# An antibody against the strands of YabP

The surface this antibody Fv covers on YabP, a sporulation protein from Bacillaceae, is built mostly of β-strands. It offers exposed backbone, a hydrophobic patch and a cluster of charged side chains.

The target sequence: MNNVDMKQEHTVSMAGRKTVELTGVQQVERFDSSEFLLQTVMGKLKVRGSGLKMKHFDTVNKKAAIEGRISSFLYVDSSAGKSFFKRSK

The starting antibody: VH: EVQLVQSGAEVKKPGESLKISCKGSGYSFTDHSIGWVRQMPGKGLEWMGIILLKIDQIRYSPSFQGQVTISADKSITTAYLQWSSLKASDTAMYYCARVGNNSNLYEPYWGQGTLVTVSS VL: DIVMTQTPLSSPVTLGQPASISCRSSQSVEDIDGNTFLSWLQQRPGQPPRLLIYKASNRASGVPDRFSGSGAGTDFTLKISRVEAEDVGVYYCMQYVIYPHTFGGGTKVEIK

A model of the two together, with the target as the first chain:
């Protein structure tokens, strides 16, 4: 149990914008050849590019590898929008 | 040409197990997902869950988590919905639907439905 | 979870007259790029559901142009410009932006 918790860190390692390896990937919410939407321990992550495919996804260790032409990473923070609205009042 | 064919109607008693099937044909089975939808008699549609066949992931609606098991056998292009112990409240029509892996629920391929009747 | 609320629950309509069905979501069904992941389904009596509209406003193949969808953010509308006898059934909105996907409660369209 504790070893699984220690392996829940979210890391991203990218080689040549062609392969990205990720840890702490809890779920894959949506995917196609142009984007992946991942639920990670650090929030939702949208990976964009072209020719994208899941190279492998290790559900036990929460690791994923995506390959293709990587163009961007975007963390979608669902609470930031509400906090922003509260601040602007 | 794309078809989802579900197993036939079932009449069961409370406490019995049941596994119903949804066989896909006419497309690359693992390149799409299969969702399950419940419709109780006279009621609306309820999303139960989905199996993402390409990456072997399953998502359940919270109302159905722990209540049913979604699975598939890729070698015979078949998805399953399964109960370990049926209740009378499980009486419903159950649909499977082929669903894209991203944003593409406009794929209009629904199974014909499987009526499950659970009564004492 | 995103709660989808449909109104009205029942819409009796004179043949040839318009019908309008509302769907409201408890939170936005748009992604960061402004894509709206909202569909409308039709279920005729005794039949499986049928996709009418995807991405809020795009008609599925084979759907007559008397059906139209509109809306953004949290408020969506399905309109039938001239109701025909074959349009009798129950209509559902559904969001598919996040898991779990969720349906509205349905709107029954019937001829009065």
């Amino acid at each position: 149990m504790n070893n699984v918790d220690m392996k829940q860190e979210h890391t991203v390692s990218m080689a040549g914008r062609k392969t990205v390896e990720l840890t702490g990937v809890q779920q894959v919410e949506r995917f196609d050849s142009s984007e992946f939407l991942l639920q990670t321990v650090m929030g939702k992550l949208k990976v964009r590019g072209s020719g994208l495919k899941m190279k492998h996804f290790d559900t036990v260790n929460k690791k994923a590898a995506i390959e293709g032409r990587i163009s961007s990473f975007l963390y979608v923070d669902s609470s930031a929008g509400k906090s922003f609205f509260k601040r602007s009042k | 040409e794309v078809q989802l064919v579900q197993s036939g109607a079932e009449v069961k008693k409370p406490g019995e197990s049941l596994k119903i099937s949804c066989k896909g044909s006419g497309y690359s089975f693992t390149d799409h997902s299969i969702g399950w939808v419940r419709q109780m008699p006279g009621k609306g549609l309820e999303w139960m869950g989905i199996i993402l066949l390409k990456i072997d992931q399953i998502r359940y609606s919270p109302s159905f988590q722990g209540q049913v098991t979604i699975s598939a056998d890729k070698s015979i292009t078949t998805a399953y919905l399964q109960w370990s112990s049926l209740k009378a409240s499980d009486t419903a029509m159950y649909y499977c639907a082929r669903v894209g892996n991203n944003s593409n629920l406009y794929e209009p391929y629904w199974g014909q439905g499987t009526l499950v009747t659970v009564s004492s | 979870d995103i709660v989808m609320t449909q109104t009205p629950l029942s819409s009796p309509v004179t043949l040839g007259q318009p019908a309008s069905i509302s769907c409201r979501s408890s939170q936005s069904v748009e992604d960061i790029d402004g894509n709206t992941f909202l569909s409308w389904l039709q279920q005729r009596p005794g039949q499986p559901p049928r996709l009418l509209i995807y991405k809020a406003s795009n008609r599925a193949s084979g759907v007559p142009d008397r059906f139209s969808g509109s809306g953004a953010g949290t408020d969506f509308t399905l309109k039938i410009s001239r109701v025909e006898a074959e349009d009798v059934g129950v209509y559902y909105c559904m969001q598919y932006v996040i898991y779990p996907h969720t349906f509205g409660g349905g709107t029954k369209v019937e001829i009065k």

Numbering runs sequentially along each chain. At the start, the heavy chain covers the target's hydrophobic V28, F31, M54 and F57, while the light chain faces its basic R30, K46 and R48. Each step makes replacements in the best design so far, the incumbent, and is compared with it. All structures and outcomes here are computational predictions, not measurements.

## The strand from target Q27 to D32

Can you tell me whether heavy-chain L52Y and R59T, with light-chain I98E, leave predicted binding better or worse? Far better, and this variant becomes the incumbent.

Light-chain I98 only grazes target K44, whereas glutamate forms a salt bridge with it. Heavy-chain 52 goes from brushing target V28 to lying against F31 and hydrogen-bonding to the E29 backbone. The smaller heavy-chain T59 keeps a hydrogen bond to target Q27, perhaps making room for heavy-chain Q57, which gains contacts with target Q27 and V28. No one replacement can take the credit.

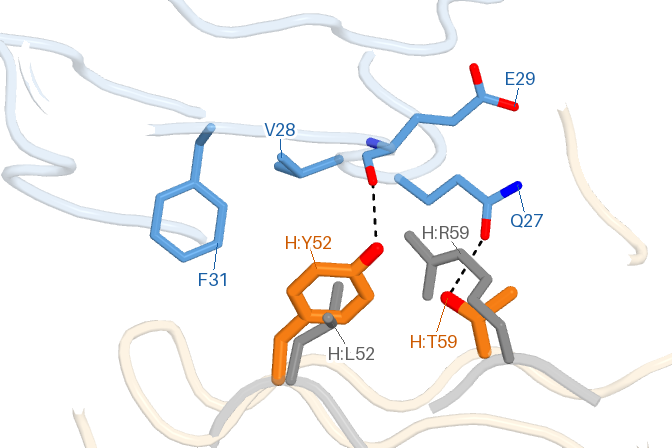
Heavy-chain L52Y and R59T, with old side chains gray, new ones orange, and target Q27, V28, E29 and F31 blue. Here and below, any dashes link polar atoms that lie close in one sampled model; the description keeps to bonds found in a majority of the models.

With heavy-chain T59Q and N102L and light-chain V97F, does the antibody hold on as well as before? No, its predicted hold is far weaker, and the incumbent stays.

Heavy-chain N102 hydrogen-bonds to target D32, which a leucine side chain cannot do. The bonds from heavy-chain T59 to target Q27 and from the light-chain V97 backbone to target R30 are also at stake. The variant has no reliable bound structure, so the cause remains uncertain.

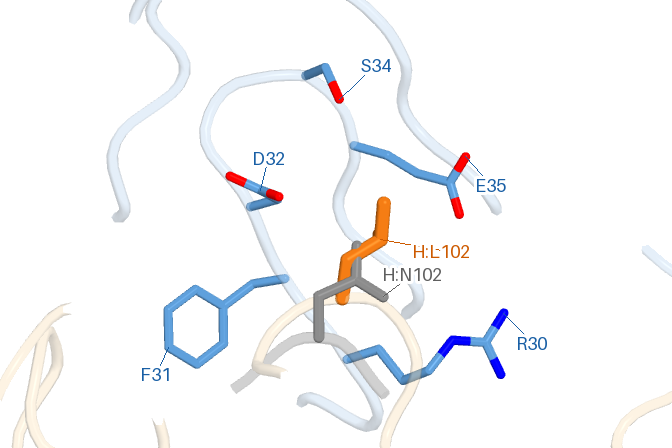
Heavy-chain N102L beside target R30, F31, D32, S34 and E35.

Would a variant with heavy-chain Y52W and T59H bind less well than the incumbent? Yes, far less well by prediction, so neither is kept.

In the incumbent, these positions hydrogen-bond to the target's E29 backbone and to Q27. Two larger side chains might crowd that strand, but the variant cannot be placed with enough confidence to tell.

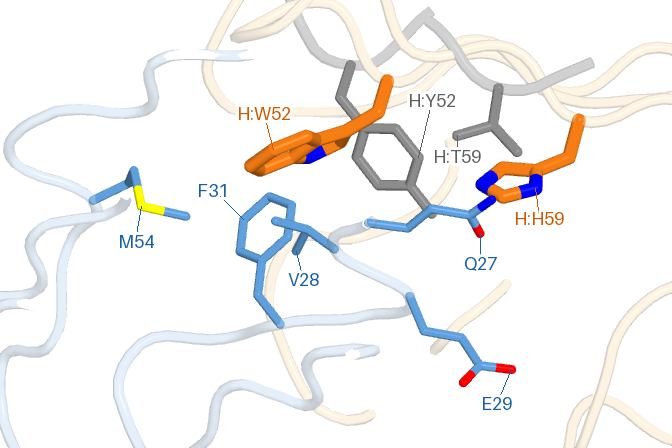
Heavy-chain Y52W and T59H with target Q27, V28, E29, F31 and M54.

## The hydrophobic patch and the basic cluster

What is your verdict on heavy-chain I55L with light-chain D33Y: a help, a hindrance or neither? A large predicted hindrance, and both are dropped.

Heavy-chain I55 nestles against target V28, F31 and M54. Light-chain D33 forms salt bridges with target K46 and R48, despite lying near the acidic E35. No trustworthy arrangement emerges for the variant, though leucine's different branching and tyrosine's lack of charge are both plausible costs.

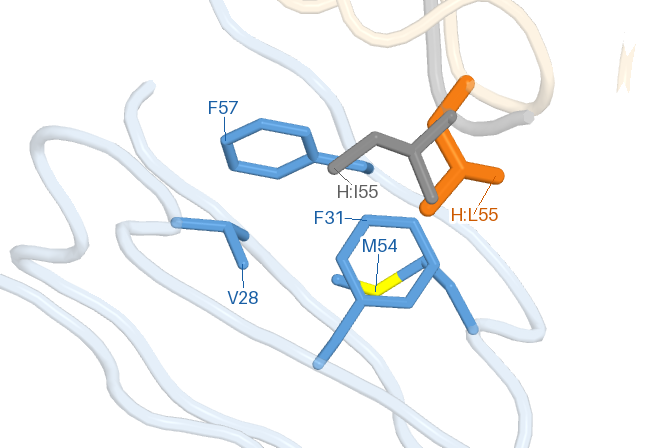
Heavy-chain I55L, laid onto the earlier design's pose, with target V28, F31, M54 and F57.

Do heavy-chain Q57G and light-chain I32V make predicted binding better or worse? Far worse, so the incumbent stands.

Heavy-chain Q57 rests against target Q27, V28 and F57 and hydrogen-bonds to the V28 backbone, while light-chain I32 touches target L74 and V76. Shortening both probably gives up contact, although the variant's position is uncertain.

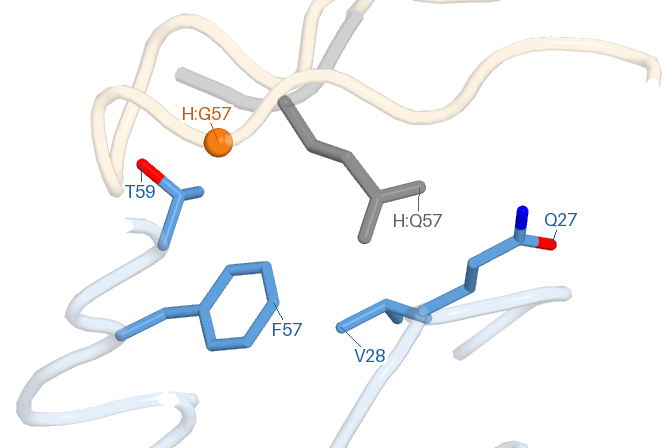
Heavy-chain Q57G near the target's Q27, V28, F57 and T59.

Is the target held as well after heavy-chain Y52N and I55V and light-chain D33E? No, the computed hold is much poorer, and none is retained.

The two heavy-chain replacements shrink side chains that cover target F31. Light-chain E33 keeps the charge facing target K46 and R48 but lengthens its reach. Reduced hydrophobic coverage is a reasonable guess, with no dependable structure to confirm it.

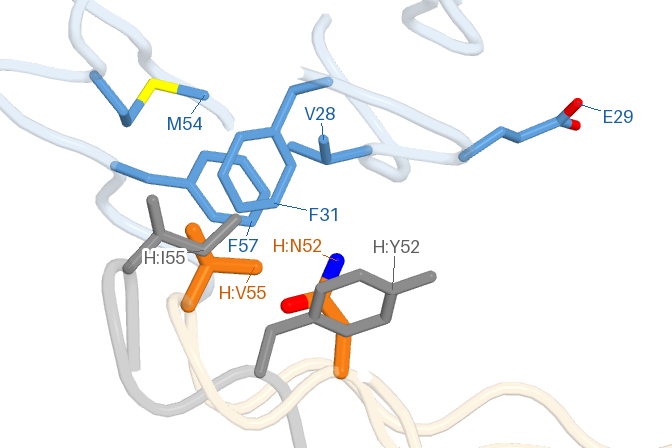
Heavy-chain I55V and Y52N among target V28, E29, F31, M54 and F57.

Would heavy-chain N101V with light-chain D31I weaken binding? Yes, greatly, in the prediction, and the pair is set aside.

Light-chain D31 pairs with target R30 and K46, salt bridges that isoleucine cannot make. Heavy-chain N101 bonds backbone to backbone with target F31, which valine could in principle still do. The lost charge is therefore a natural suspect, but it is not tested alone and the variant's placement is unresolved.

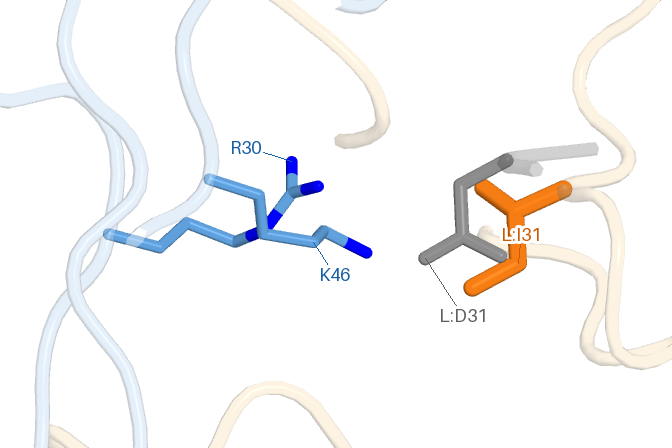
Light-chain D31I, overlaid on the earlier design's pose, with target R30 and K46.

Would you call heavy-chain Q57S with light-chain D33L a help, a hindrance or neither? A severe hindrance to modelled binding, so the incumbent remains.

Serine may be too short to reach the target's V28 backbone as glutamine does, and leucine offers no charge to target K46 and R48. Both inferences rest on the incumbent's contacts, since the variant yields no convincing complex.

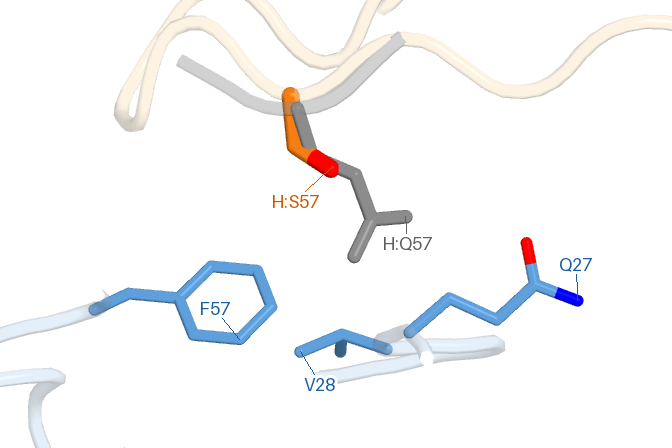
Heavy-chain Q57S, superimposed on the earlier design's pose, beside target Q27, V28 and F57.

## Around target Q27 and F31

Can you say whether heavy-chain T59R and N101S leave binding better or worse? Far worse, by prediction, and neither goes forward.

The incumbent uses these positions to bond to target Q27 and the F31 backbone, and the variant's contacts cannot be read reliably. Arginine reaches target Q27 in the starting design, so it can fit there, though perhaps less comfortably among its present neighbours.

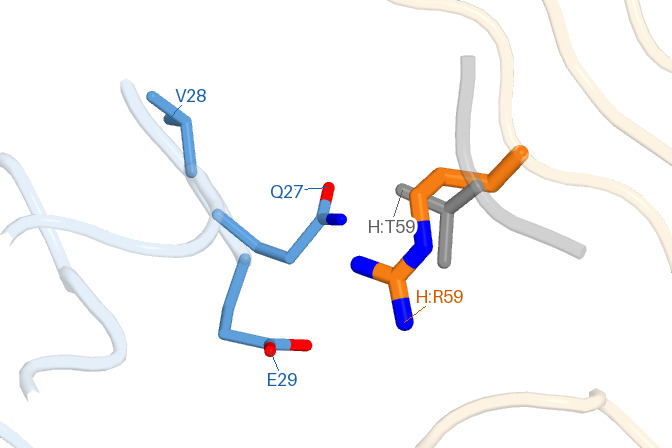
Heavy-chain T59R alongside target Q27, V28 and E29.

Does the antibody keep its grip with heavy-chain T59E and N101I and light-chain Y99R? No, the expected grip is far weaker, and the incumbent is unchanged.

Light-chain Y99 lies against target Q27 and E29, and a flexible arginine may substitute poorly for its flat ring. The heavy-chain contacts with target Q27 and F31 are put at risk too. Without a credible bound model, these effects cannot be separated.

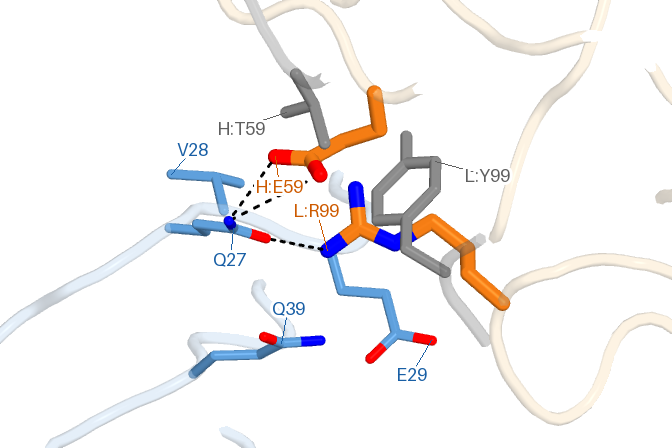
Light-chain Y99R and heavy-chain T59E with target Q27, V28, E29 and Q39.

Would heavy-chain I55V and N102G, with light-chain I32L, give a variant that binds less well? Yes, predicted binding falls, and all three are discarded.

Heavy-chain V55 touches target M54 and F57 but loses isoleucine's contacts with V28 and F31. Heavy-chain G102 keeps the backbone bond to target F31 while giving up the packing there and the bond to D32. Light-chain L32 retains target V76 but loses L74. Thinner contact at three sites plausibly explains the decline.

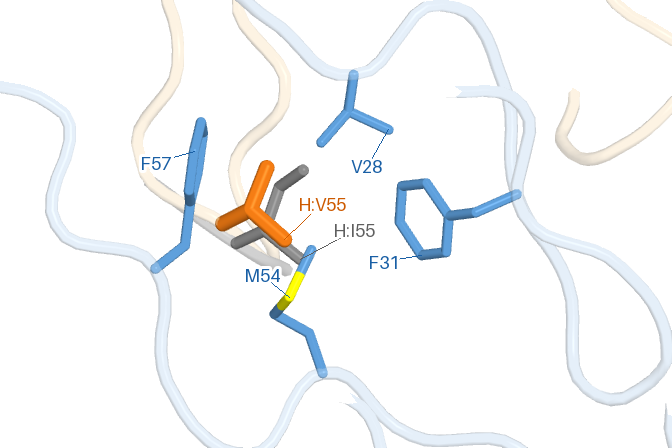
Heavy-chain I55V with target V28, F31, M54 and F57.

## Target R30 and its surroundings

How would you judge light-chain D33Q with F37E: help, hindrance or neither? A major hindrance in the prediction, and the incumbent stays.

Glutamine removes the charge that pairs with target K46 and R48, and glutamate replaces a ring lying against target R30. An acid near arginine sounds attractive, but apparently does not make up for what is removed. Where this variant would sit is unclear.

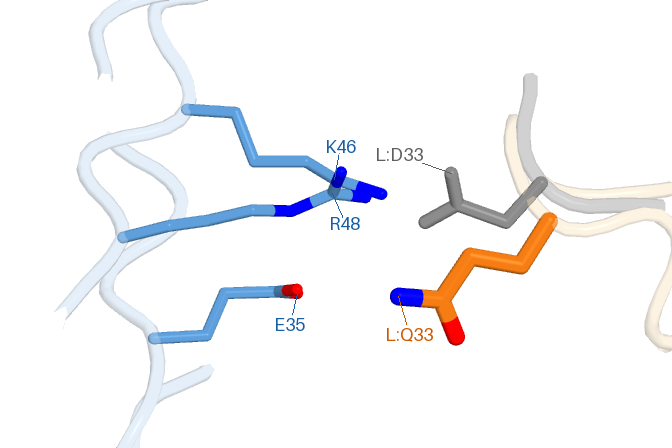
Light-chain D33Q, laid onto the earlier design's pose, with target E35, K46 and R48.

Is binding better or worse with heavy-chain Y52W and S103D? Worse, as computed, so neither is adopted.

Tryptophan spreads across target V28 through F31 but loses tyrosine's hydrogen bond to the E29 backbone. Heavy-chain 103 goes from grazing target R30 to making no consistent contact, and neighbouring heavy-chain N102 loses its backbone bond to target F31. The broader packing seems not to repay these losses.

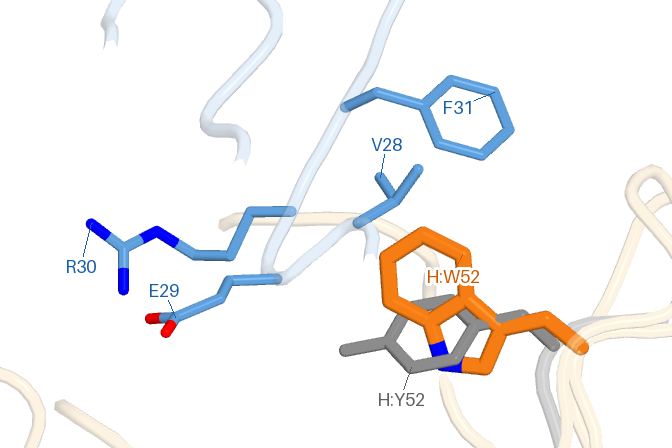
Heavy-chain Y52W beside target V28, E29, R30 and F31.

With heavy-chain Y52L and light-chain V97L, does the antibody hold on as well as before? Yes, and it is predicted to hold better, making this the incumbent.

Heavy-chain 52, back to its starting leucine, keeps contact with target F31 but loses the bond to the E29 backbone. Light-chain 97 bonds to target R30 through its backbone both before and after. These contacts do not explain the gain, but the tyrosine from the first step is evidently dispensable here.

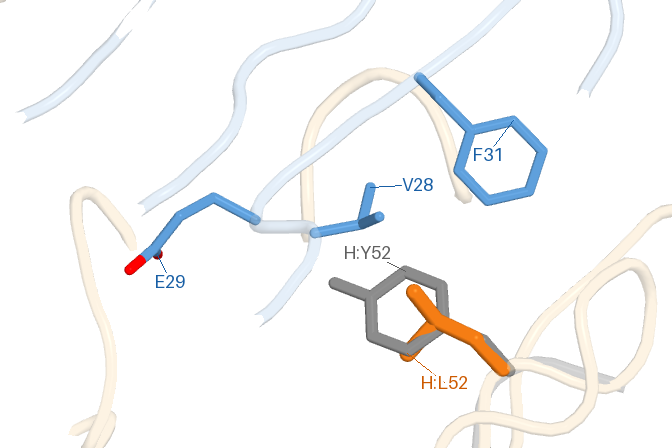
Heavy-chain Y52L near target V28, E29 and F31.

## CDR-H3 and the light-chain loops

Would heavy-chain S103N with light-chain D33S and E98Q weaken binding? Yes, predicted binding drops sharply, and the incumbent is kept.

Heavy-chain 103 merely brushes target R30 either way. Light-chain 33 trades its salt bridges with target K46 and R48 for a faint touch on K46, and light-chain 98 trades its bridge with target K44 for glancing contacts with E29 and K44. Lost charge pairing is the likeliest explanation.

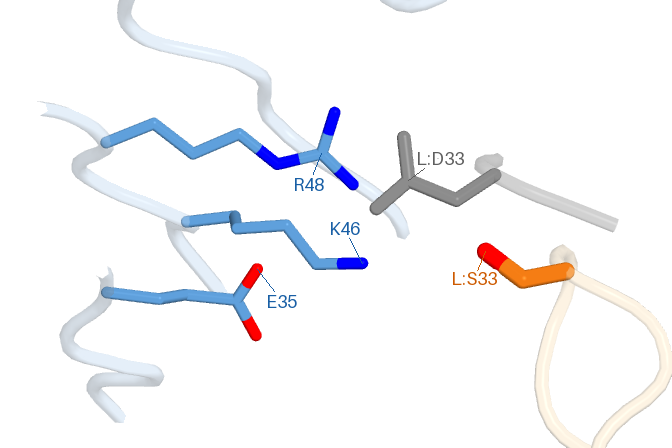
Light-chain D33S with target E35, K46 and R48.

What is your verdict on heavy-chain E107F with light-chain E30V: a help, a hindrance or neither? A help to predicted binding, and both are carried forward.

Neither position contacts the target consistently, before or after, yet the interface shifts. Heavy-chain S103 gains a backbone bond to target F31, plus packing and a hydrogen bond with D32. Heavy-chain N101 and L52 lose their contacts with target F31. The benefit may be indirect, through a resettling of CDR-H3.

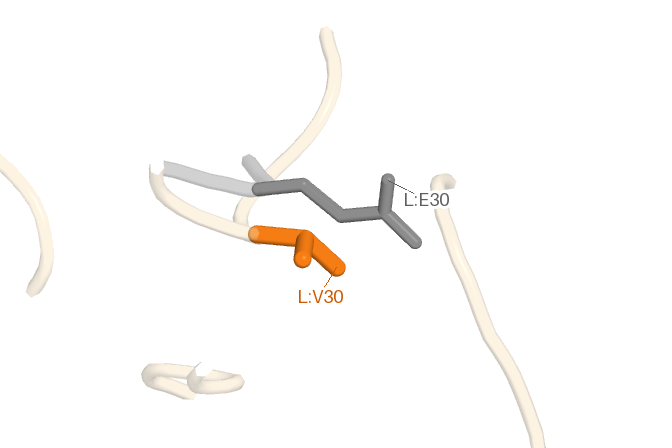
Light-chain E30V, with no target residue close enough to be drawn.

## The whole interface

That variant is the overall best, with a confidently modelled interface and far better predicted binding than the start. It carries heavy-chain R59T and E107F and light-chain E30V, V97L and I98E.

Its sequence: VH: EVQLVQSGAEVKKPGESLKISCKGSGYSFTDHSIGWVRQMPGKGLEWMGIILLKIDQITYSPSFQGQVTISADKSITTAYLQWSSLKASDTAMYYCARVGNNSNLYFPYWGQGTLVTVSS VL: DIVMTQTPLSSPVTLGQPASISCRSSQSVVDIDGNTFLSWLQQRPGQPPRLLIYKASNRASGVPDRFSGSGAGTDFTLKISRVEAEDVGVYYCMQYLEYPHTFGGGTKVEIK

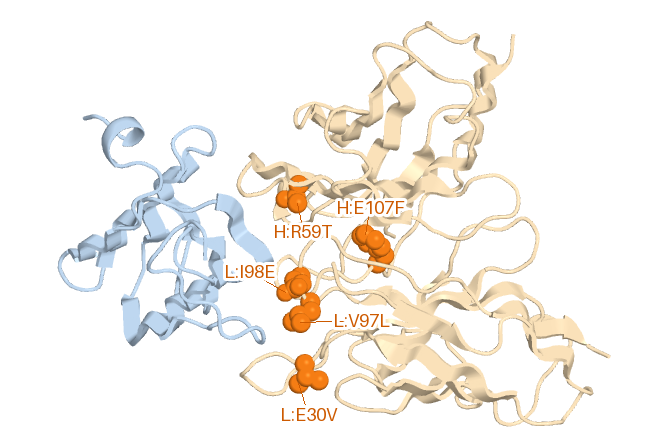
The final complex, with the target pale blue, the binder pale orange and side chains that differ from the start as orange spheres.

What, then, does YabP want from a binder? Since every step combines replacements, preferences at single positions are inferences. The predictions favor acids opposite the basic cluster: light-chain D31 for target R30 and K46, light-chain D33 for target K46 and R48, and light-chain E98 for target K44. They favor aromatic rings at light-chain 37, against target R30, and light-chain 99, against target Q27 and E29.

On the heavy chain, they favor isoleucine at 55 to cover the hydrophobic patch, glutamine at 57 to reach the target's V28 backbone, and compact, polar threonine at 59 beside target Q27. Small polar residues, heavy-chain N102 and S103, pair with the target's F31 backbone, and the serine also bonds to D32.

The predictions disfavor combinations that neutralize those three acids, exchange the two rings for charges, shorten heavy-chain 55 or 57, or add bulk at heavy-chain 59.